# Nanobody variants against an aminodeoxychorismate synthase subunit

The surface this nanobody covers is a helix, the strand that follows it and some neighbouring loop and helix residues on the glutamine amidotransferase subunit of a Bacteroidota aminodeoxychorismate synthase. Every structure and every verdict on binding here comes from prediction, not measurement.

Target sequence: MRIAIIDNYDSFTYNLFHIVEQYCDNCIVMRNNHVDWDELDTCDRIIFSPGPGLPSEVKVMGEILNKYAGQKAILGVCLGMQYIAEYYGARIYNLPEIIHGIPKVTLVTKPSEILFKNLPDTFNSGRYHSWAVSREQFPNCLSITSTDENEVIMSIRHKELDLCGVQFHPESIMTERGNLILKNWILA

Starting nanobody: EVQLVESGGGLVQPGGSLRLSCAASGFTDKNYKIGWFRQAPGQEREFVALINYDGSYIDYSDSAKGRFTISRDNAKNTVYLQMNSLKPEDTGVYFCAAKVTTTRGEYLILNSYWGQGTQVTVSS

Here is the predicted structure of the unmutated complex.
Amino acid sequence: MRIAIIDNYDSFTYNLFHIVEQYCDNCIVMRNNHVDWDELDTCDRIIFSPGPGLPSEVKVMGEILNKYAGQKAILGVCLGMQYIAEYYGARIYNLPEIIHGIPKVTLVTKPSEILFKNLPDTFNSGRYHSWAVSREQFPNCLSITSTDENEVIMSIRHKELDLCGVQFHPESIMTERGNLILKNWILA
Amino acid sequence: EVQLVESGGGLVQPGGSLRLSCAASGFTDKNYKIGWFRQAPGQEREFVALINYDGSYIDYSDSAKGRFTISRDNAKNTVYLQMNSLKPEDTGVYFCAAKVTTTRGEYLILNSYWGQGTQVTVSS
């Protein structure tokens, strides 16, 4: 199995890479402005990393979804989840307060979600974002699989395709069992 | 060429101890980790422990924490797994693996290299 990480210039992409190395033999990290399409074509799974800014500022993730949605498994983390959601018609909104470096509770709302296999129905997660996916006019092709205590969307899954995303950071030490979440996705 | 050779496997009673050794050679730099993975019959290979070149990074699976200790002796090019308080569920083939990170231009690349494995059997 070979995994590509599309790095959106995230300060902690190496933390994500270090978790992936425990469960995967081959991984390539490409920056979002230097994608090698021949190398990417050889990968079985793609991770969109966290990153600064808004999803609309990174066009290459749309090109990847155009080509590989339904052909490869794709996981979006933080910014990457927001991009997947926006790609399918969701709206992004600004939170009233920036969430940074404080563990917050995540509530599993779809118990059958494979990301959360062998996790409790509630867990603390690390979050580092000022934008979130809106529940208003949420796309019918996507399911909400977890939320926080204020109904902010914490994870999504496409109903037909192997596409999912998490708003929290599974690579953060503040995320309870974050390694297991990534293991569940890698080995699904 | 990266080469990994495991030794130290065997049969042991529950509660016993074993020390596995991995003789490791052929690395071109220090951007790698070496570790132990195990595979029980009919199961997928699972992570046990990982250590980097200077020992500044060490990680364990949940099942290994508190019972197993990974260490290395760079003078002998050898990585050890000390396994204590062994249980029947620790039975399997134990593989030494190298997780080698290289840079090619702007790309970061992980390649994994595997030893042949050593059998550990924990049986009363």

Numbering is sequential along each chain and follows no antibody scheme. The target helix presents Tyr14, Phe17, His18, Glu21 and Gln22. The binder's CDR3 runs alongside the strand, making backbone hydrogen bonds to target Asp25, Cys27 and Val29, and reaches on toward target His34, Asp36 and Glu39. Each mutant is made from, and compared with, the best design so far, the incumbent.

## Leucine in place of Tyr107

With leucine in place of Tyr107 in CDR3, the mutant ranks higher and becomes the incumbent. Leucine keeps the tyrosine's contacts with target Ile28, Met30 and Asp36 but gives up His34, including a hydrogen bond to its backbone. Binder Leu108 and Ile109 also lose some packing, so the contacts do not explain the gain.

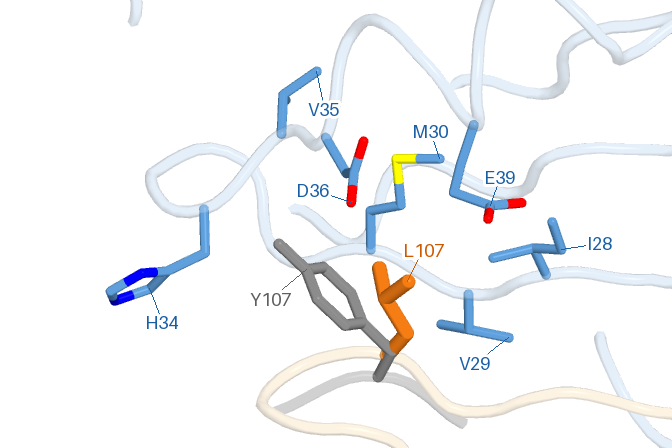
Leucine (orange) in place of Tyr107 (gray), with target residues including Ile28, Met30, His34 and Asp36 in blue. These views use one predicted model apiece and draw its polar contacts as dashes; only those that persist from model to model count as bonds in the text.

## Threonine in place of Ile109

Threonine in place of Ile109 makes predicted binding far weaker. This CDR3 isoleucine only grazes target Cys27 and Ile28, yet the mutant cannot be placed reliably. Perhaps isoleucine helps shape the loop.

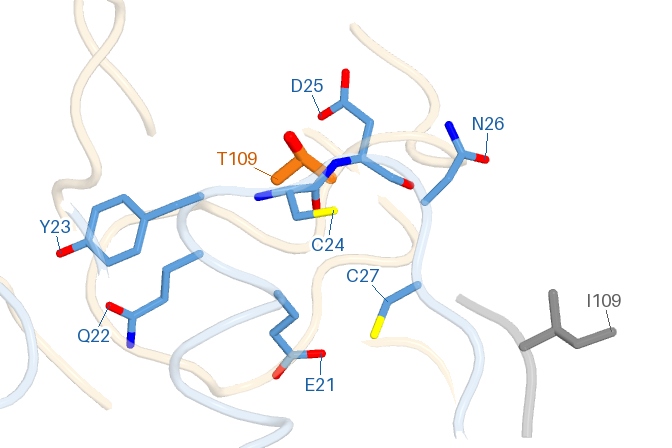
Threonine in place of Ile109, laid onto the incumbent's pose, with target Glu21 through Cys27.

## Lysine in place of Leu50

Lysine in place of Leu50, in CDR2, ranks much lower. Packing against target Glu21 becomes a salt bridge, while binder Phe47 loses contact with target Gln22. Binder Lys33 already pairs with that glutamate, so another positive charge may cost more to bury than it returns.

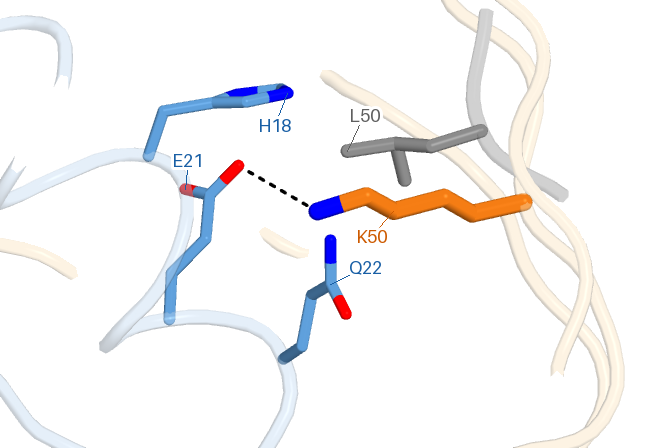
Lysine in place of Leu50, beside target His18, Glu21 and Gln22.

## Aspartate in place of Asn111

The mutant with aspartate in place of Asn111 is expected to be a much weaker binder. The CDR3 asparagine brushes target Asp25 and Asn26, and aspartate gains a hydrogen bond to the latter. However, binder Phe47 and Asp59 let go of target Gln22, and binder Glu106 leaves target His34, losses that plausibly outweigh the new bond.

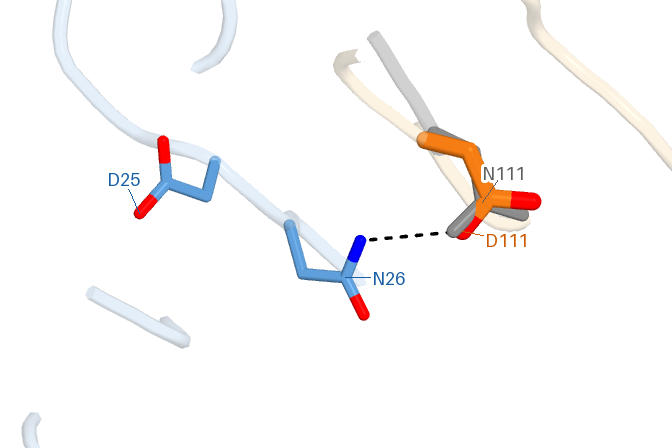
Aspartate in place of Asn111, with target Asp25 and Asn26.

## Tryptophan in place of Leu108, leucine in place of Ile109

With tryptophan in place of Leu108 and leucine in place of Ile109, the nanobody is far less likely to bind, by the model. Leu108 lies against target Phe17 and Val29 and pairs with the Val29 backbone, while Ile109 makes only light contact. No dependable complex emerges, and either change could be responsible.

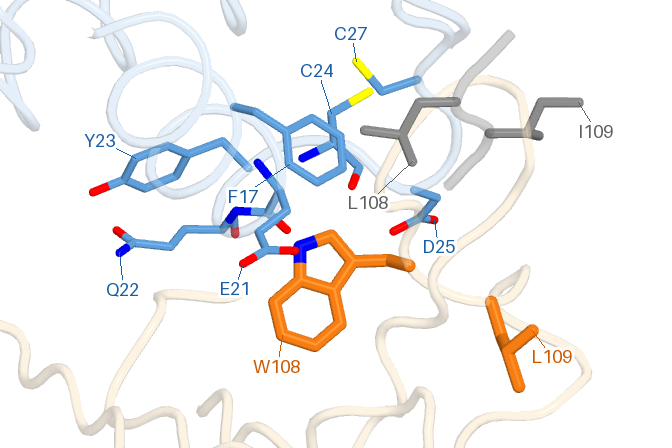
Tryptophan at 108 and leucine at 109, laid onto the incumbent's pose near target Phe17, Glu21 and Cys27.

## Alanine in place of Thr101, threonine in place of Ser112

Alanine in place of Thr101 with threonine in place of Ser112 ranks about the same, so the incumbent stays. Both CDR3 changes preserve their contacts: alanine still meets target Phe17, and threonine reproduces serine's packing and hydrogen bonds at target Asp25.

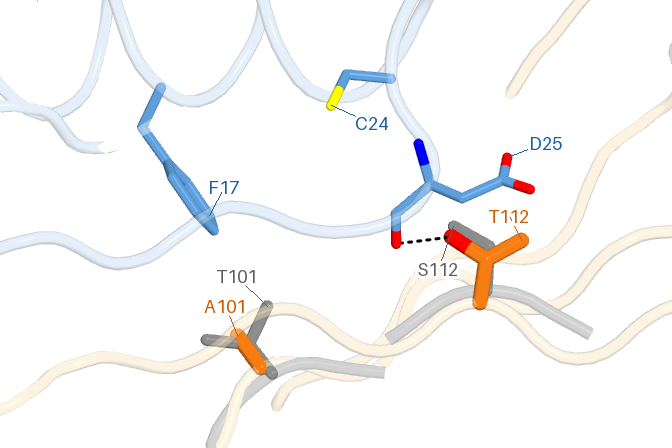
Alanine at 101 and threonine at 112, with target Phe17, Cys24 and Asp25.

## Tyrosines in place of Lys99 and Leu108

Predicted binding is far weaker with tyrosine in place of both Lys99 and Leu108. In the incumbent's CDR3, Lys99 donates hydrogen bonds to the backbone of target Glu21 and Cys24, and Leu108 rests on target Phe17 and Val29. The mutant's position is uncertain, and a bulky ring could disrupt either site.

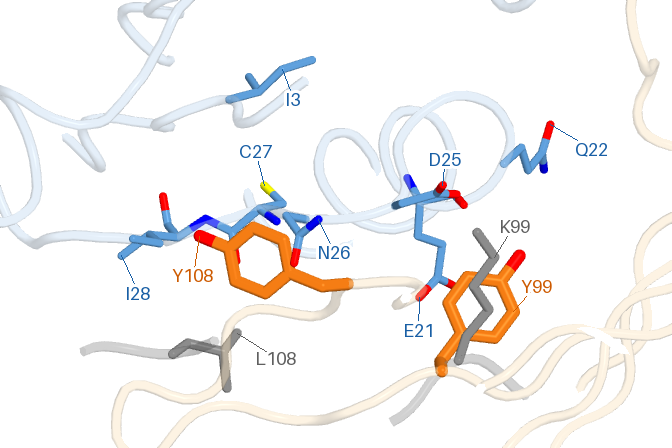
Tyrosines at 99 and 108, laid onto the incumbent's pose near target Glu21, Asp25 and Ile28.

## Arginine in place of Lys33, isoleucine in place of Leu110

Arginine in place of Lys33, in CDR1, together with isoleucine in place of Leu110, in CDR3, ranks far lower. Arginine keeps the bonds to target His18 and Glu21 and adds one to Tyr14. Isoleucine still meets target Phe17, Glu21 and Cys27, while binder Leu107 trades target Ile28 for Glu39. So much survives that the contacts give no clear cause.

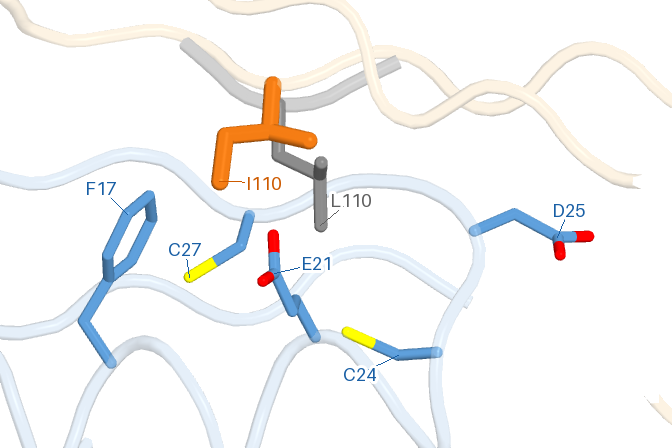
Isoleucine in place of Leu110, with target Phe17, Glu21 and Cys27.

## Methionine in place of Ser112

Methionine in place of Ser112 is expected to give a much weaker binder. Serine sits against target Asp25 and hydrogen-bonds to its backbone, whereas the mutant finds no convincing fit. A long side chain without a hydroxyl probably suits this polar spot poorly.

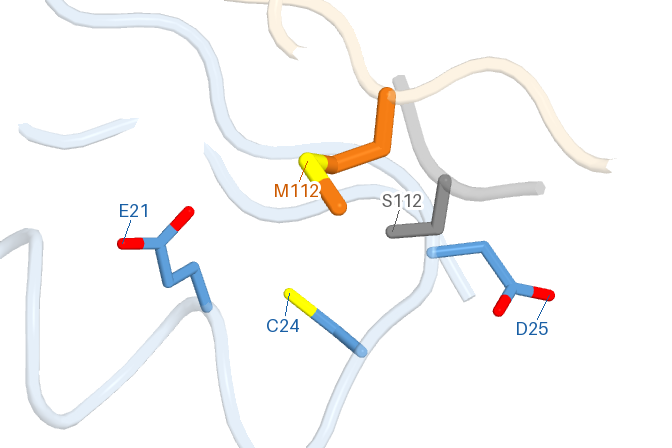
Methionine in place of Ser112, near target Glu21, Cys24 and Asp25.

## Lysine in place of Arg104, tyrosine in place of Ile109

The mutant carrying lysine in place of Arg104 and tyrosine in place of Ile109 ranks much lower. Arg104, in CDR3, forms a salt bridge with target Glu39, and Ile109 skims the target strand. Although lysine keeps the charge, the modelled complex is unreliable, and the two changes cannot be separated.

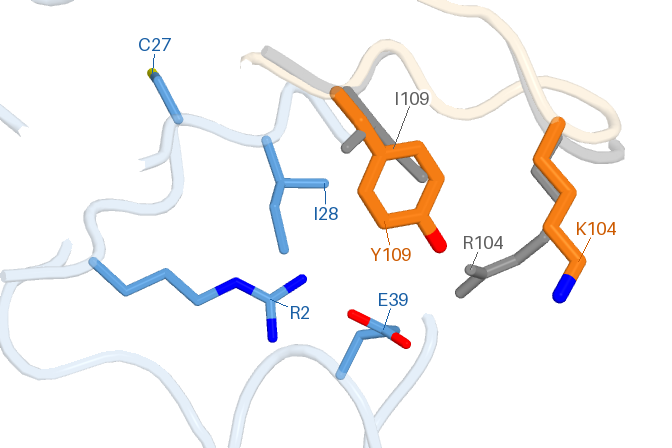
Lysine at 104 and tyrosine at 109, with target Arg2, Cys27, Ile28 and Glu39.

## Phenylalanine in place of Leu108

Phenylalanine in place of Leu108 leaves the nanobody far less likely to bind, by the model. Leucine's fit against target Phe17 and Val29 gives way to an ill-defined complex. This single change agrees with the tryptophan and tyrosine mutants, suggesting too little room for an aromatic ring.

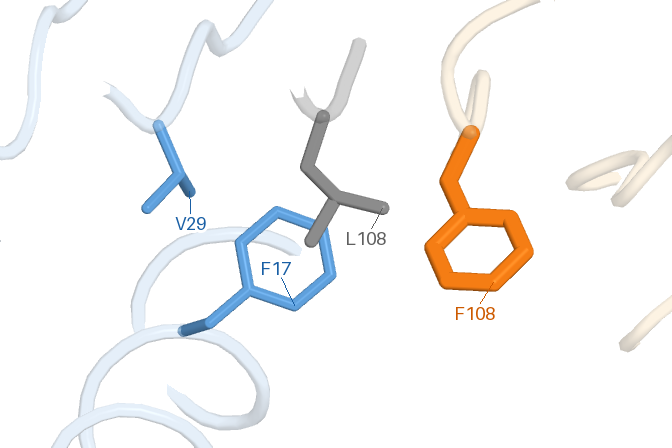
Phenylalanine in place of Leu108, laid onto the incumbent's pose beside target Phe17 and Val29.

## Glycine in place of Ser112

With glycine in place of Ser112, predicted binding is much weaker. Serine's hold on target Asp25 has no trustworthy counterpart in the mutant. Glycine may loosen the backbone, and like methionine it lacks the hydroxyl that serine and threonine share.

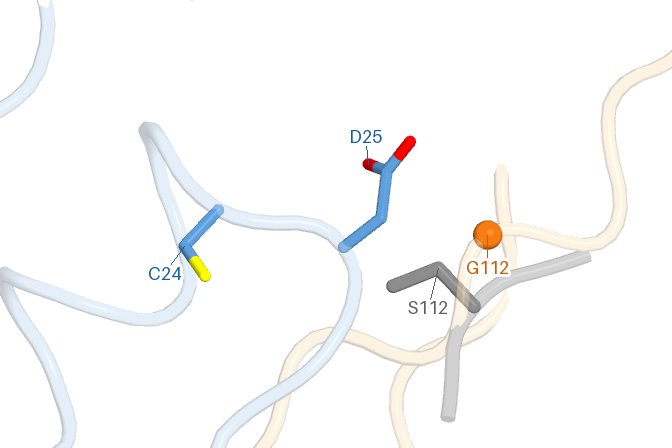
Glycine in place of Ser112, laid onto the incumbent's pose beside target Cys24 and Asp25.

## Glutamate in place of Tyr57, threonine in place of Ser112

Glutamate in place of Tyr57 with threonine in place of Ser112 ranks higher, and both changes are carried forward. In CDR2, tyrosine's contact with target His18 gives way to a hydrogen bond from glutamate to target Tyr14. Threonine keeps the hold on target Asp25. Meanwhile binder Asp59 loses its bond to target Gln22 and sits near the like charge of target Glu21. The new hydrogen bond may help, but neither change is tested alone.

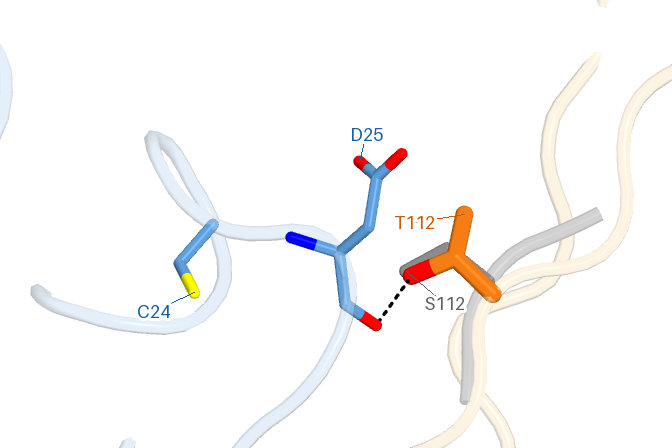
Threonine in place of Ser112, with target Cys24 and Asp25.

## Isoleucine in place of Thr101

Isoleucine in place of Thr101 leaves predicted binding essentially unchanged and is not kept. It turns a glancing contact with target Phe17 into fuller packing. Taken with the alanine mutant, this suggests a tolerant position.

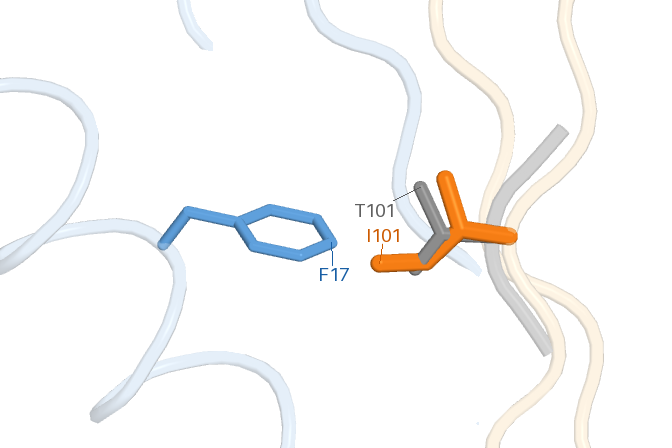
Isoleucine in place of Thr101, next to target Phe17.

## Histidine in place of Leu110

Histidine in place of Leu110 ranks far lower. Leucine nestles between helix and strand, against target Phe17, Glu21 and Cys27, and pairs with the Cys27 backbone. The mutant has no settled placement, possibly because a flat, polar ring fits this largely nonpolar niche badly.

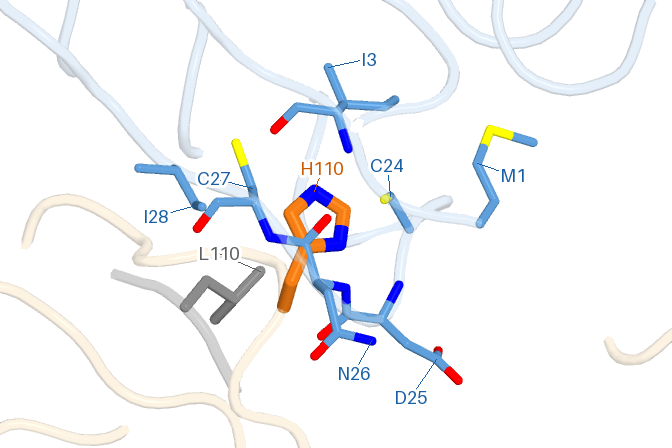
Histidine in place of Leu110, laid onto the incumbent's pose near target Cys24 through Ile28.

## Leucine in place of Lys33, valine in place of Leu110

With leucine in place of Lys33 and valine in place of Leu110, the mutant is expected to be a far weaker binder. Its orientation on the target is unresolved. Leucine cannot make lysine's polar bonds to target His18 and Glu21, and the shorter valine may underfill the niche by target Phe17. Either could matter.

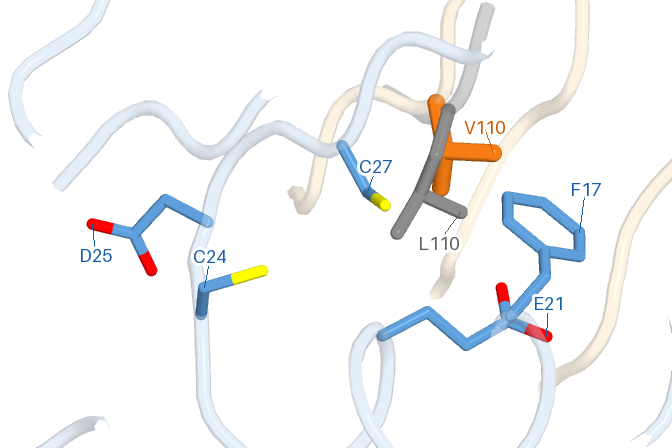
Valine in place of Leu110, with target Phe17, Glu21 and Cys27.

## Phenylalanine in place of Glu106

Phenylalanine in place of Glu106, in CDR3, makes predicted binding stronger and is kept. Both side chains lie against target His34, but an aromatic ring may offer the histidine a better surface. Binder Leu50 also regains contact with target Glu21, and binder Leu107 reaches target Glu39.

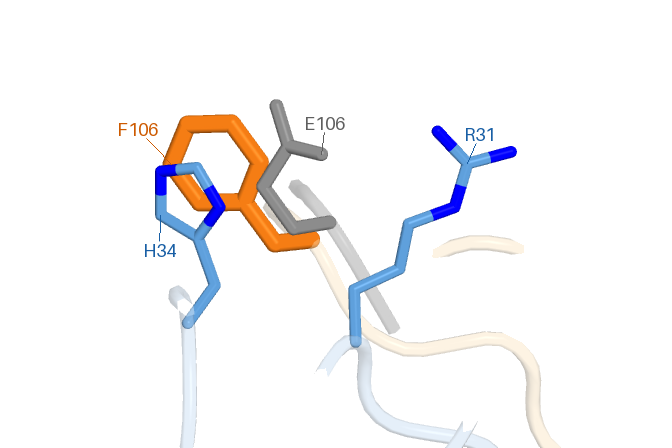
Phenylalanine in place of Glu106, with target Arg31 and His34.

## Glu57, Phe106, Leu107 and Thr112 together

The best design overall carries these four changes. It ranks far higher than the start, and its interface is predicted with confidence.

Final nanobody: EVQLVESGGGLVQPGGSLRLSCAASGFTDKNYKIGWFRQAPGQEREFVALINYDGSEIDYSDSAKGRFTISRDNAKNTVYLQMNSLKPEDTGVYFCAAKVTTTRGFLLILNTYWGQGTQVTVSS

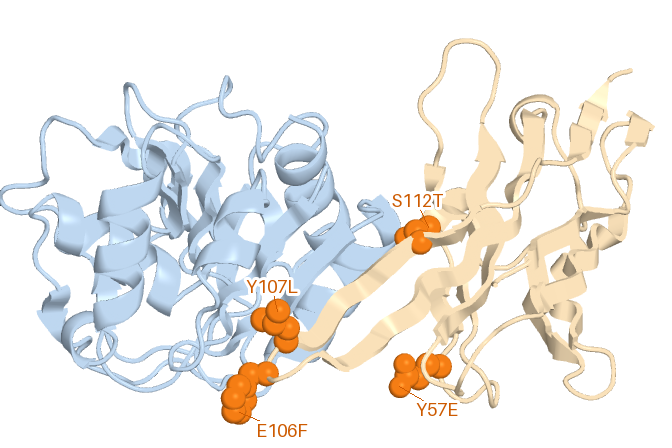
The final complex, with the target pale blue, the binder pale orange and the changed side chains as orange spheres.

The predictions favor a CDR3 whose backbone pairs with target Asp25, Cys27 and Val29, with leucines at binder 108 and 110, isoleucine at 109, asparagine at 111 and a small hydroxyl side chain at 112. Around this core, binder Lys33, Lys99 and Arg104 meet target Glu21, Asp25 and Glu39 respectively, though none is changed in isolation. The edges allow more freedom: the model favors phenylalanine at 106 and leucine at 107, favors glutamate at 57 when combined with Thr112, and seems indifferent at 101.

The changes to avoid, by these predictions, are aromatic rings at 108, threonine at 109, histidine at 110, methionine or glycine at 112, and new charges from lysine at 50 or aspartate at 111, even though those charges add a salt bridge or hydrogen bond.